# Side-chain replacements in a minibinder for ribonuclease VapC

The target was ribonuclease VapC from Actinomycetota.

Target sequence: MRVLVDTSVWSLALRRKHDVESQAVKLLTEYIESGEQVFVIGIILQEILSGVTSIKLFNQLIDHLAAFPIIDLYENDFIEAARLRNTCKKQGIQIGTIDALIAAVCIKHDLPLLSLDEAFKAIANFLPLQLISADS

Starting binder sequence: MSEEEKRILESLRKRMEELKKSSISNEIYVELKFFYIRLIILLREGEGGEKSIELFKKFAKIESEKDLDELYEEYRKLRKNQ

All structures and outcomes here came from computer prediction, and none was confirmed by experiment.

## Candidate 1

With p.Ile40Asp, computed binding went down. The replacement put a charge in place of a hydrophobic side chain on the binder's second helix. Neither version had a reliable binding position, so no contact could explain the drop. The starting design remained the baseline.

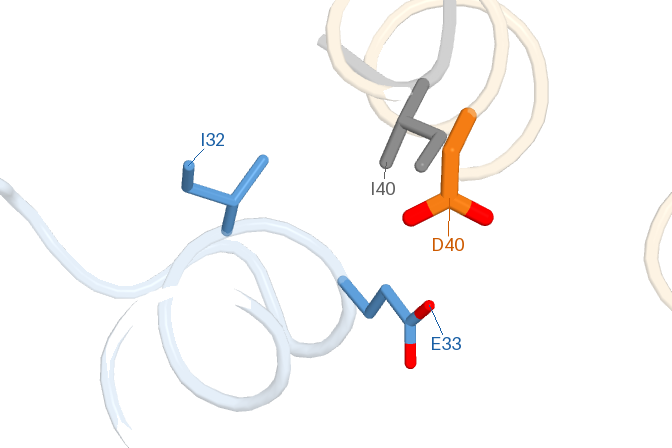
Binder p.Ile40Asp near target Ile32 and Glu33, with the old side chain gray, the new one orange and target residues blue. In every panel, a dashed line is a polar contact in that particular model; the text goes by what most predictions agree on, which may be fewer bonds.

## Candidate 2

The combination p.Ile41Val/p.Tyr75Trp/p.Arg79Met left computed binding about level and was not kept. It altered the second and fourth helices, but with the binder's placement still uncertain, it revealed little about any of these positions.

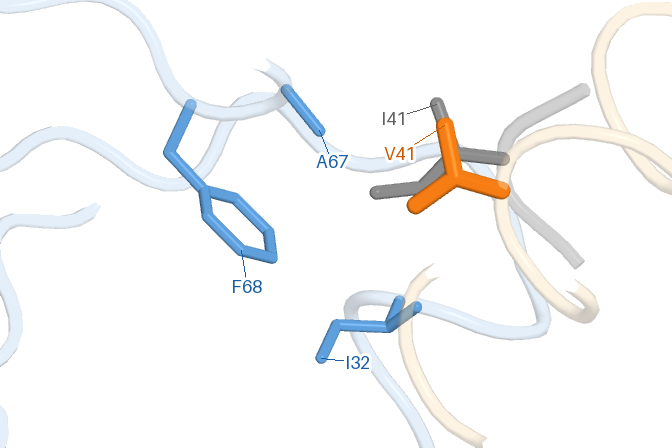
Binder p.Ile41Val near target Ile32, Ala67 and Phe68.

## Candidate 3

Computed binding went up sharply with p.Ile37Phe. The binder now had a defined placement, with Phe37 on its second helix resting against target Trp10, Ile32 and Phe68. The larger, flat ring probably filled this hydrophobic patch well enough to anchor the helix. This became the baseline.

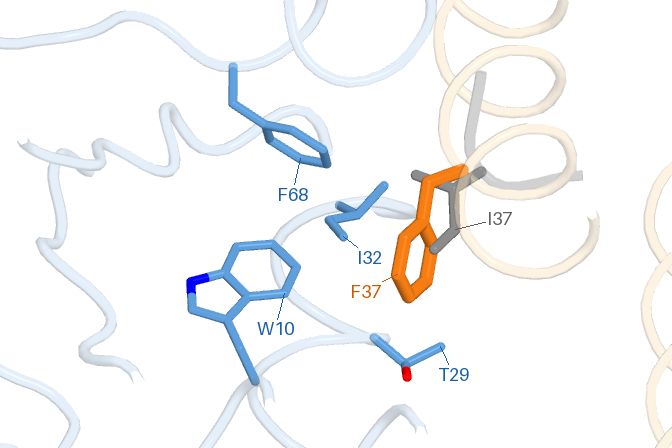
Binder p.Ile37Phe with target Trp10, Ile32 and Phe68.

## Candidate 4

After p.Tyr72Lys, computed binding went down steeply. Tyr72, on the fourth helix, had lain against target Gln60, Asp63 and His64 and hydrogen-bonded to Asp63. With a flexible lysine there, the binder could no longer be placed reliably, suggesting that the ring was an important support. Tyr72 stayed.

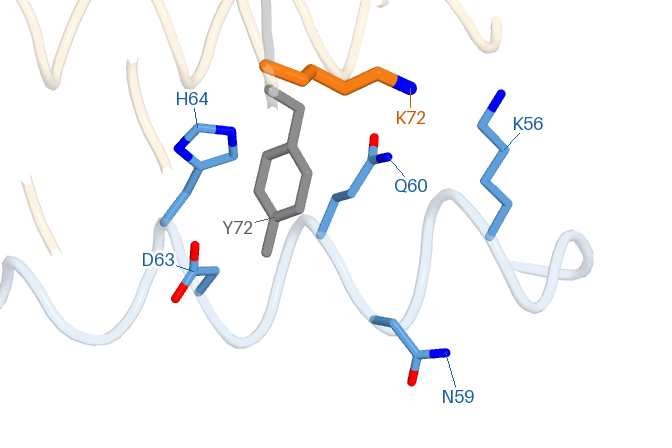
Binder p.Tyr72Lys with target Gln60, Asp63 and His64.

## Candidate 5

With p.Tyr72Trp, computed binding went down. Tryptophan covered the same target residues but lacked the hydrogen bond to Asp63, and binder Glu27 lost its hold on target Val52 and Thr53. The site seemed to favor tyrosine's particular pairing of ring and hydroxyl, and the baseline stood.

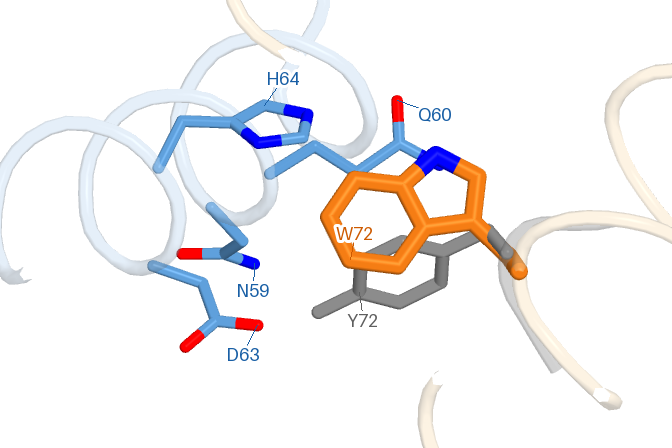
Binder p.Tyr72Trp beside target Gln60, Asp63 and His64.

## Candidate 6

The replacement p.Arg79Gln sent computed binding down and was discarded. Arg79, on the fourth helix, had only grazed target Asp63, and glutamine made no lasting contact. A weaker attraction to that acid may have mattered, as may the loss of binder Lys20 and Asn26 contacts with target Arg16, but the local change explained little.

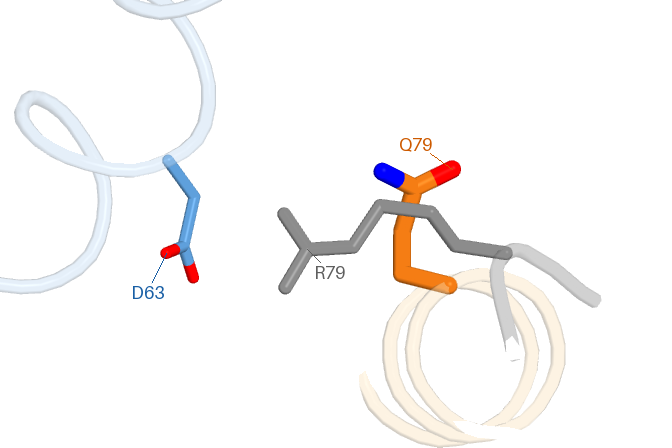
Binder p.Arg79Gln near target Asp63.

## Candidate 7

Under p.Phe35Arg/p.Arg38Met/p.Ile40Ala, computed binding went down by a wide margin. Binder Phe35 had leaned on target His64, and Ile40 on target Ile32 and Glu33, whereas their replacements only brushed the surface. Met38 added His64 and Phe68 to the Ala67 contact that arginine had made. Thinner packing along the second helix was a plausible cause, though no single replacement could be blamed. None was kept.

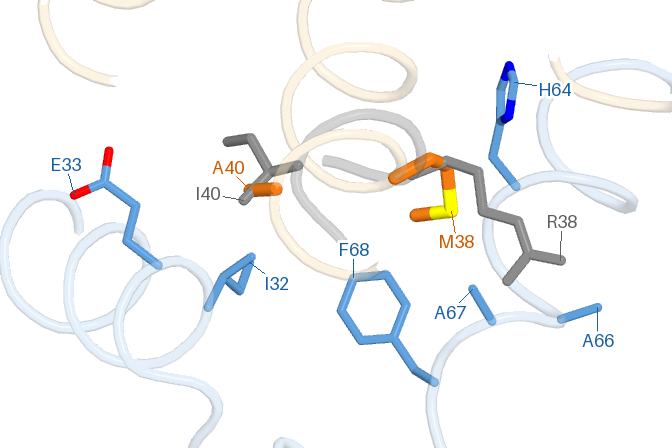
Binder p.Arg38Met/p.Ile40Ala with target Ile32, Glu33, His64, Ala67 and Phe68.

## Candidate 8

With p.Glu31Ile, computed binding went up substantially. Glu31, on the second helix, had touched target Leu57 and Gln60 and hydrogen-bonded to His64 and the Leu61 backbone. Isoleucine gave up those bonds and nestled against Val52, Leu57 and Leu61. A nonpolar side chain likely suited this greasy surface better than a carboxylate, which is costly to strip of water. Ile31 joined Phe37 in the baseline.

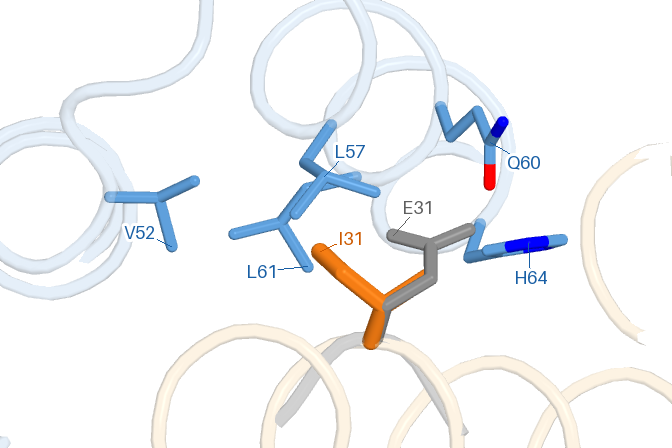
Binder p.Glu31Ile with target Val52, Leu57, Gln60, Leu61 and His64.

## Candidate 9

Computed binding went down with p.Tyr29Phe/p.Ile31Lys/p.Lys33Glu, all on the second helix. Tyr29 had rested on target Leu14 and Arg16, but phenylalanine hardly reached Arg16. Lys31 left the hydrophobic cluster for target Gln60, and binder Glu33 lost the contact lysine had made with Leu14. Each gave up nonpolar contact, so their shares of the decline could not be separated. The baseline was unchanged.

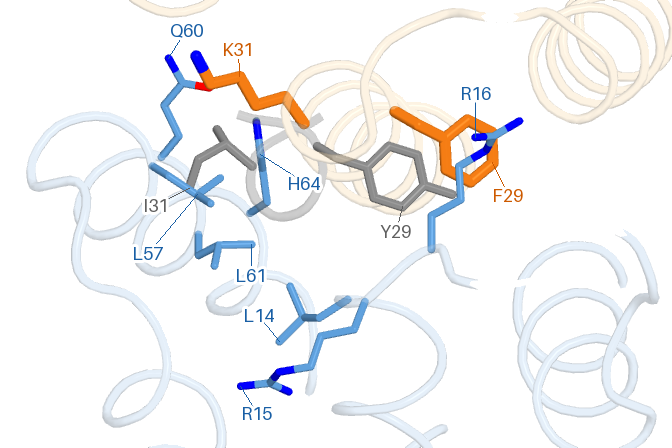
Binder p.Tyr29Phe/p.Ile31Lys with target Leu14, Arg16, Leu57, Gln60 and Leu61.

## Candidate 10

On its own, p.Asn26Asp barely moved computed binding. At this second-helix position, a hydrogen bond to target Arg16 became a salt bridge. Charge pairs near solvent often gain little over neutral hydrogen bonds, which may explain the tie. The baseline kept Asn26.

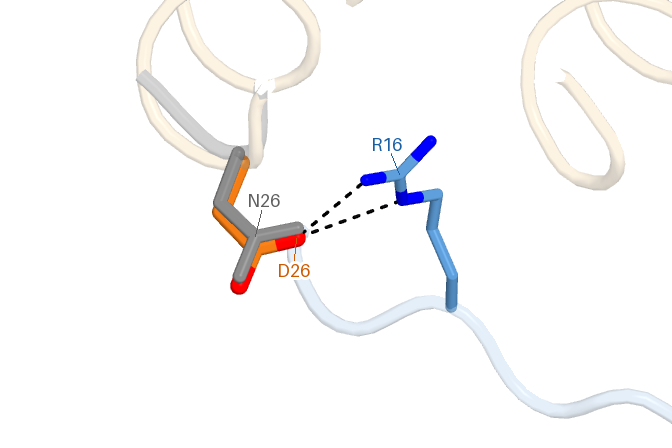
Binder p.Asn26Asp beside target Arg16.

## Candidate 11

With p.Glu27Trp, computed binding went down heavily. Glu27, on the second helix, had touched target Val52 and hydrogen-bonded to Thr53, including its backbone. Tryptophan lay against Gly51 and Val52 without those bonds, and binder Ile31 lost contact with Val52. This target loop apparently needed a hydrogen-bond acceptor more than extra bulk, so Glu27 stayed.

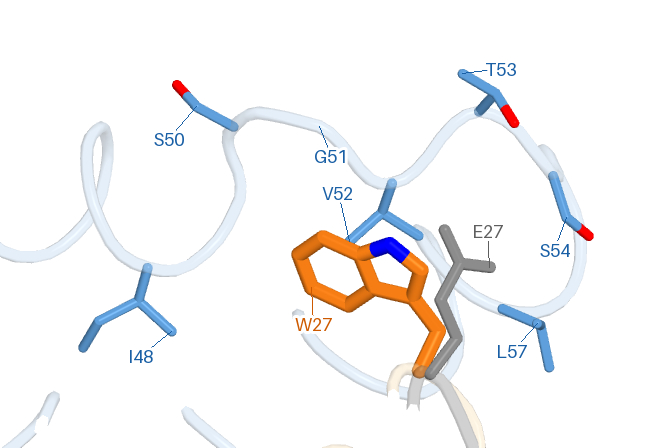
Binder p.Glu27Trp with target Gly51, Val52, Thr53 and Ser54.

## Candidate 12

For p.Asn26Asp/p.Lys33Phe/p.Tyr75Trp, computed binding went up. Asp26 again paired with target Arg16. Where Lys33 had touched only target Leu14, phenylalanine also covered Trp10 and Ala13, and on the fourth helix Trp75 added target Asp63 to tyrosine's contact with His64. Since Asp26 alone had been neutral, broader aromatic packing was the likelier source of the gain, though neither ring was isolated here. All three entered the baseline.

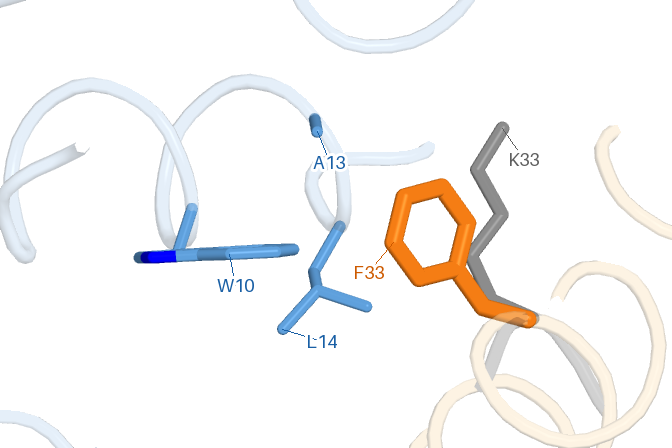
Binder p.Lys33Phe with target Trp10, Ala13 and Leu14.

## Candidate 13

After p.Ile31Arg, computed binding went down. Isoleucine had sat against target Leu57 and Leu61. Arginine instead hydrogen-bonded to Gln60 and brought its positive charge close to target Lys56. Lost hydrophobic contact and repulsion probably both contributed. Like the glutamate and lysine seen here earlier, it pointed to a position ill suited to charge, and Ile31 was retained.

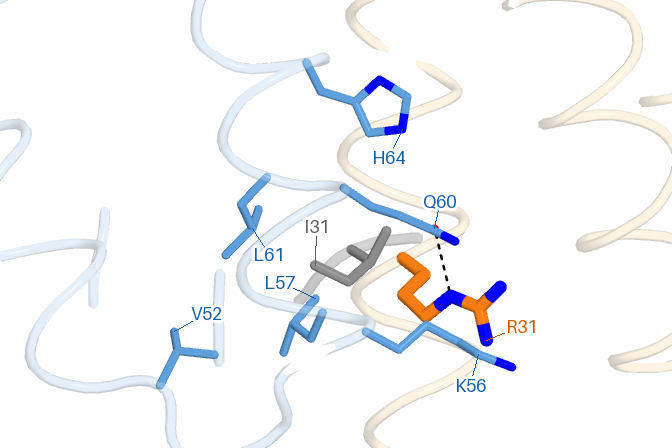
Binder p.Ile31Arg with target Lys56, Leu57, Gln60 and Leu61.

## Candidate 14

Computed binding held roughly steady with p.Arg13Lys. On the binder's first helix, lysine preserved arginine's salt bridge with target Glu33, so the two bases appeared interchangeable. The baseline kept arginine.

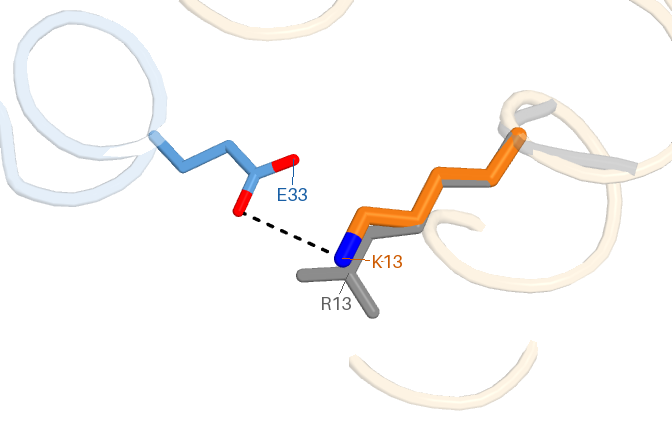
Binder p.Arg13Lys beside target Glu33.

## Candidate 15

With p.Phe33Asp, computed binding went down. The short, charged aspartate still touched target Leu14 but no longer reached Trp10 or Ala13. This supported the idea that a large ring at binder position 33 helped by covering nonpolar surface. Phe33 stayed.

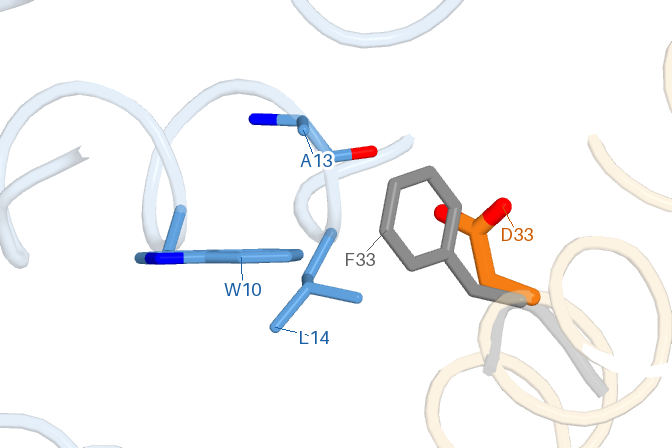
Binder p.Phe33Asp with target Trp10, Ala13 and Leu14.

## Candidate 16

The replacement p.Phe33Tyr made no real difference to computed binding. Tyrosine kept target Ala13 and Leu14 while losing Trp10, so having a ring over this patch seemed to matter more than touching Trp10 itself. It was not adopted.

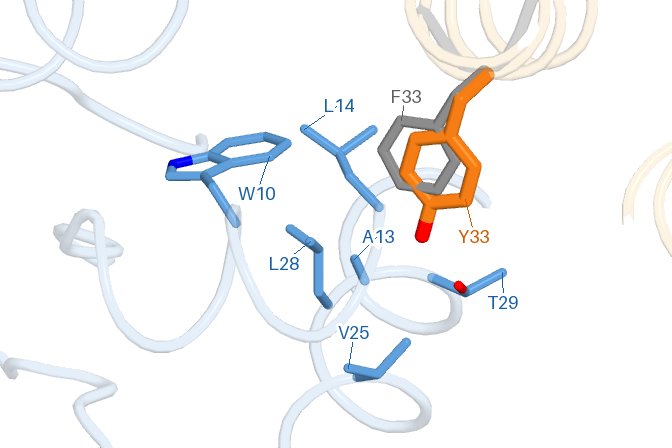
Binder p.Phe33Tyr with target Trp10, Ala13 and Leu14.

## Candidate 17

With p.Arg13His, computed binding stayed about the same. The salt bridge to target Glu33 gave way to a hydrogen bond, suggesting that a full positive charge was not essential at this position. The baseline again kept Arg13.

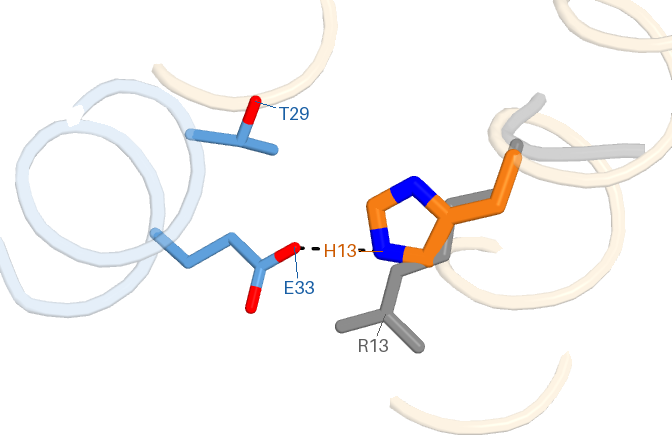
Binder p.Arg13His near target Thr29 and Glu33.

## Candidate 18

Computed binding was essentially unchanged by p.Val30Leu. Both side chains, on the second helix, met target Leu14, Val52 and Leu61. The pocket seemed to accept an extra carbon without rewarding it, and Val30 remained.

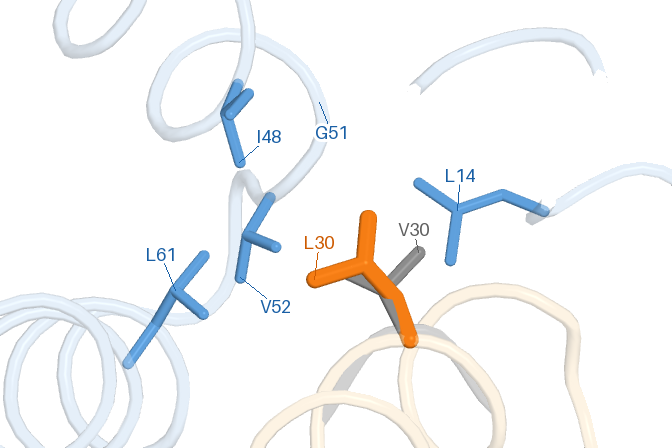
Binder p.Val30Leu with target Leu14, Val52 and Leu61.

## Candidate 19

After p.Phe34Tyr, computed binding was much as before. Phe34, on the second helix, had been surrounded by target Trp10, Leu14, Ile48, Leu61, Leu65 and Phe68, and tyrosine kept all but Leu14. The hydroxyl was apparently tolerated but found no hydrogen-bond partner on the target, and it was not carried forward.

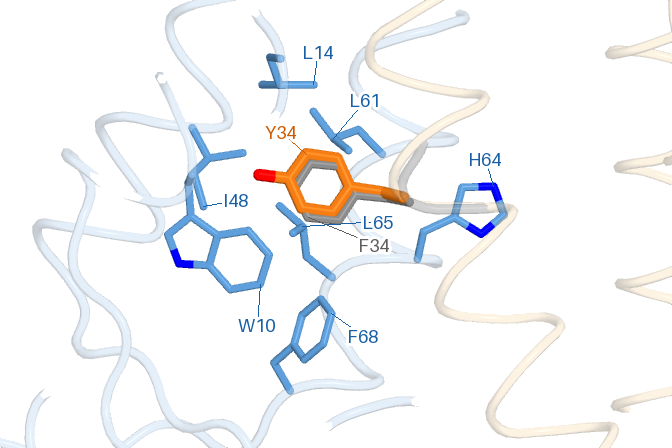
Binder p.Phe34Tyr with target Trp10, Leu14, Ile48, Leu61, Leu65 and Phe68.

## The final design and what VapC favored

The best design was candidate 12, which differed from the start by p.Asn26Asp/p.Glu31Ile/p.Lys33Phe/p.Ile37Phe/p.Tyr75Trp. Its computed binding was far higher, and its interface was predicted with confidence.

Final binder sequence: MSEEEKRILESLRKRMEELKKSSISDEIYVILFFFYFRLIILLREGEGGEKSIELFKKFAKIESEKDLDELYEEWRKLRKNQ

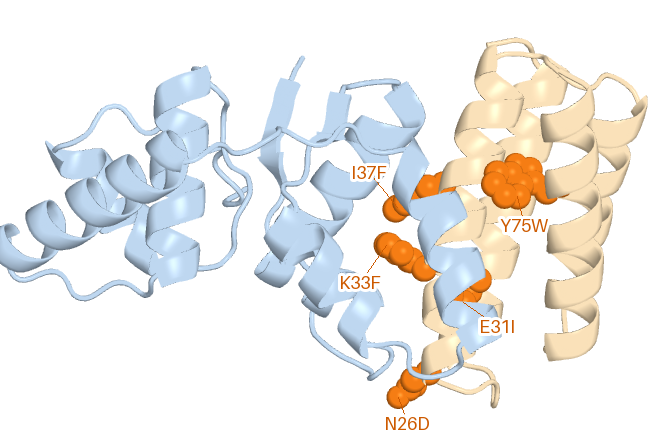
The final complex, with the target pale blue, the binder pale orange and side chains that differ from the start as orange spheres.

Above all, the predictions favored a hydrophobic face on the binder's second helix. The largest gains came from Phe37 against target Trp10, Ile32 and Phe68, and from Ile31 against target Leu57 and Leu61. Between them, binder positions 33 and 34 accepted phenylalanine or tyrosine, and position 30 accepted valine or leucine.

Around that core, the predictions favored specific polar partners: binder Glu27 for the target loop at Thr53 and Ser54, and binder Tyr72 for target Asp63, with Trp75 packed alongside. Other sites were more forgiving. Binder position 26 could meet target Arg16 with asparagine or aspartate, and position 13 could meet target Glu33 with arginine, lysine or histidine.

The predictions argued against charge at binder position 31, acids at 33, tryptophan at 27, lysine or tryptophan at 72, and glutamine at 79. On less direct evidence, they also favored leaving binder Tyr29, Phe35 and Ile40 in place.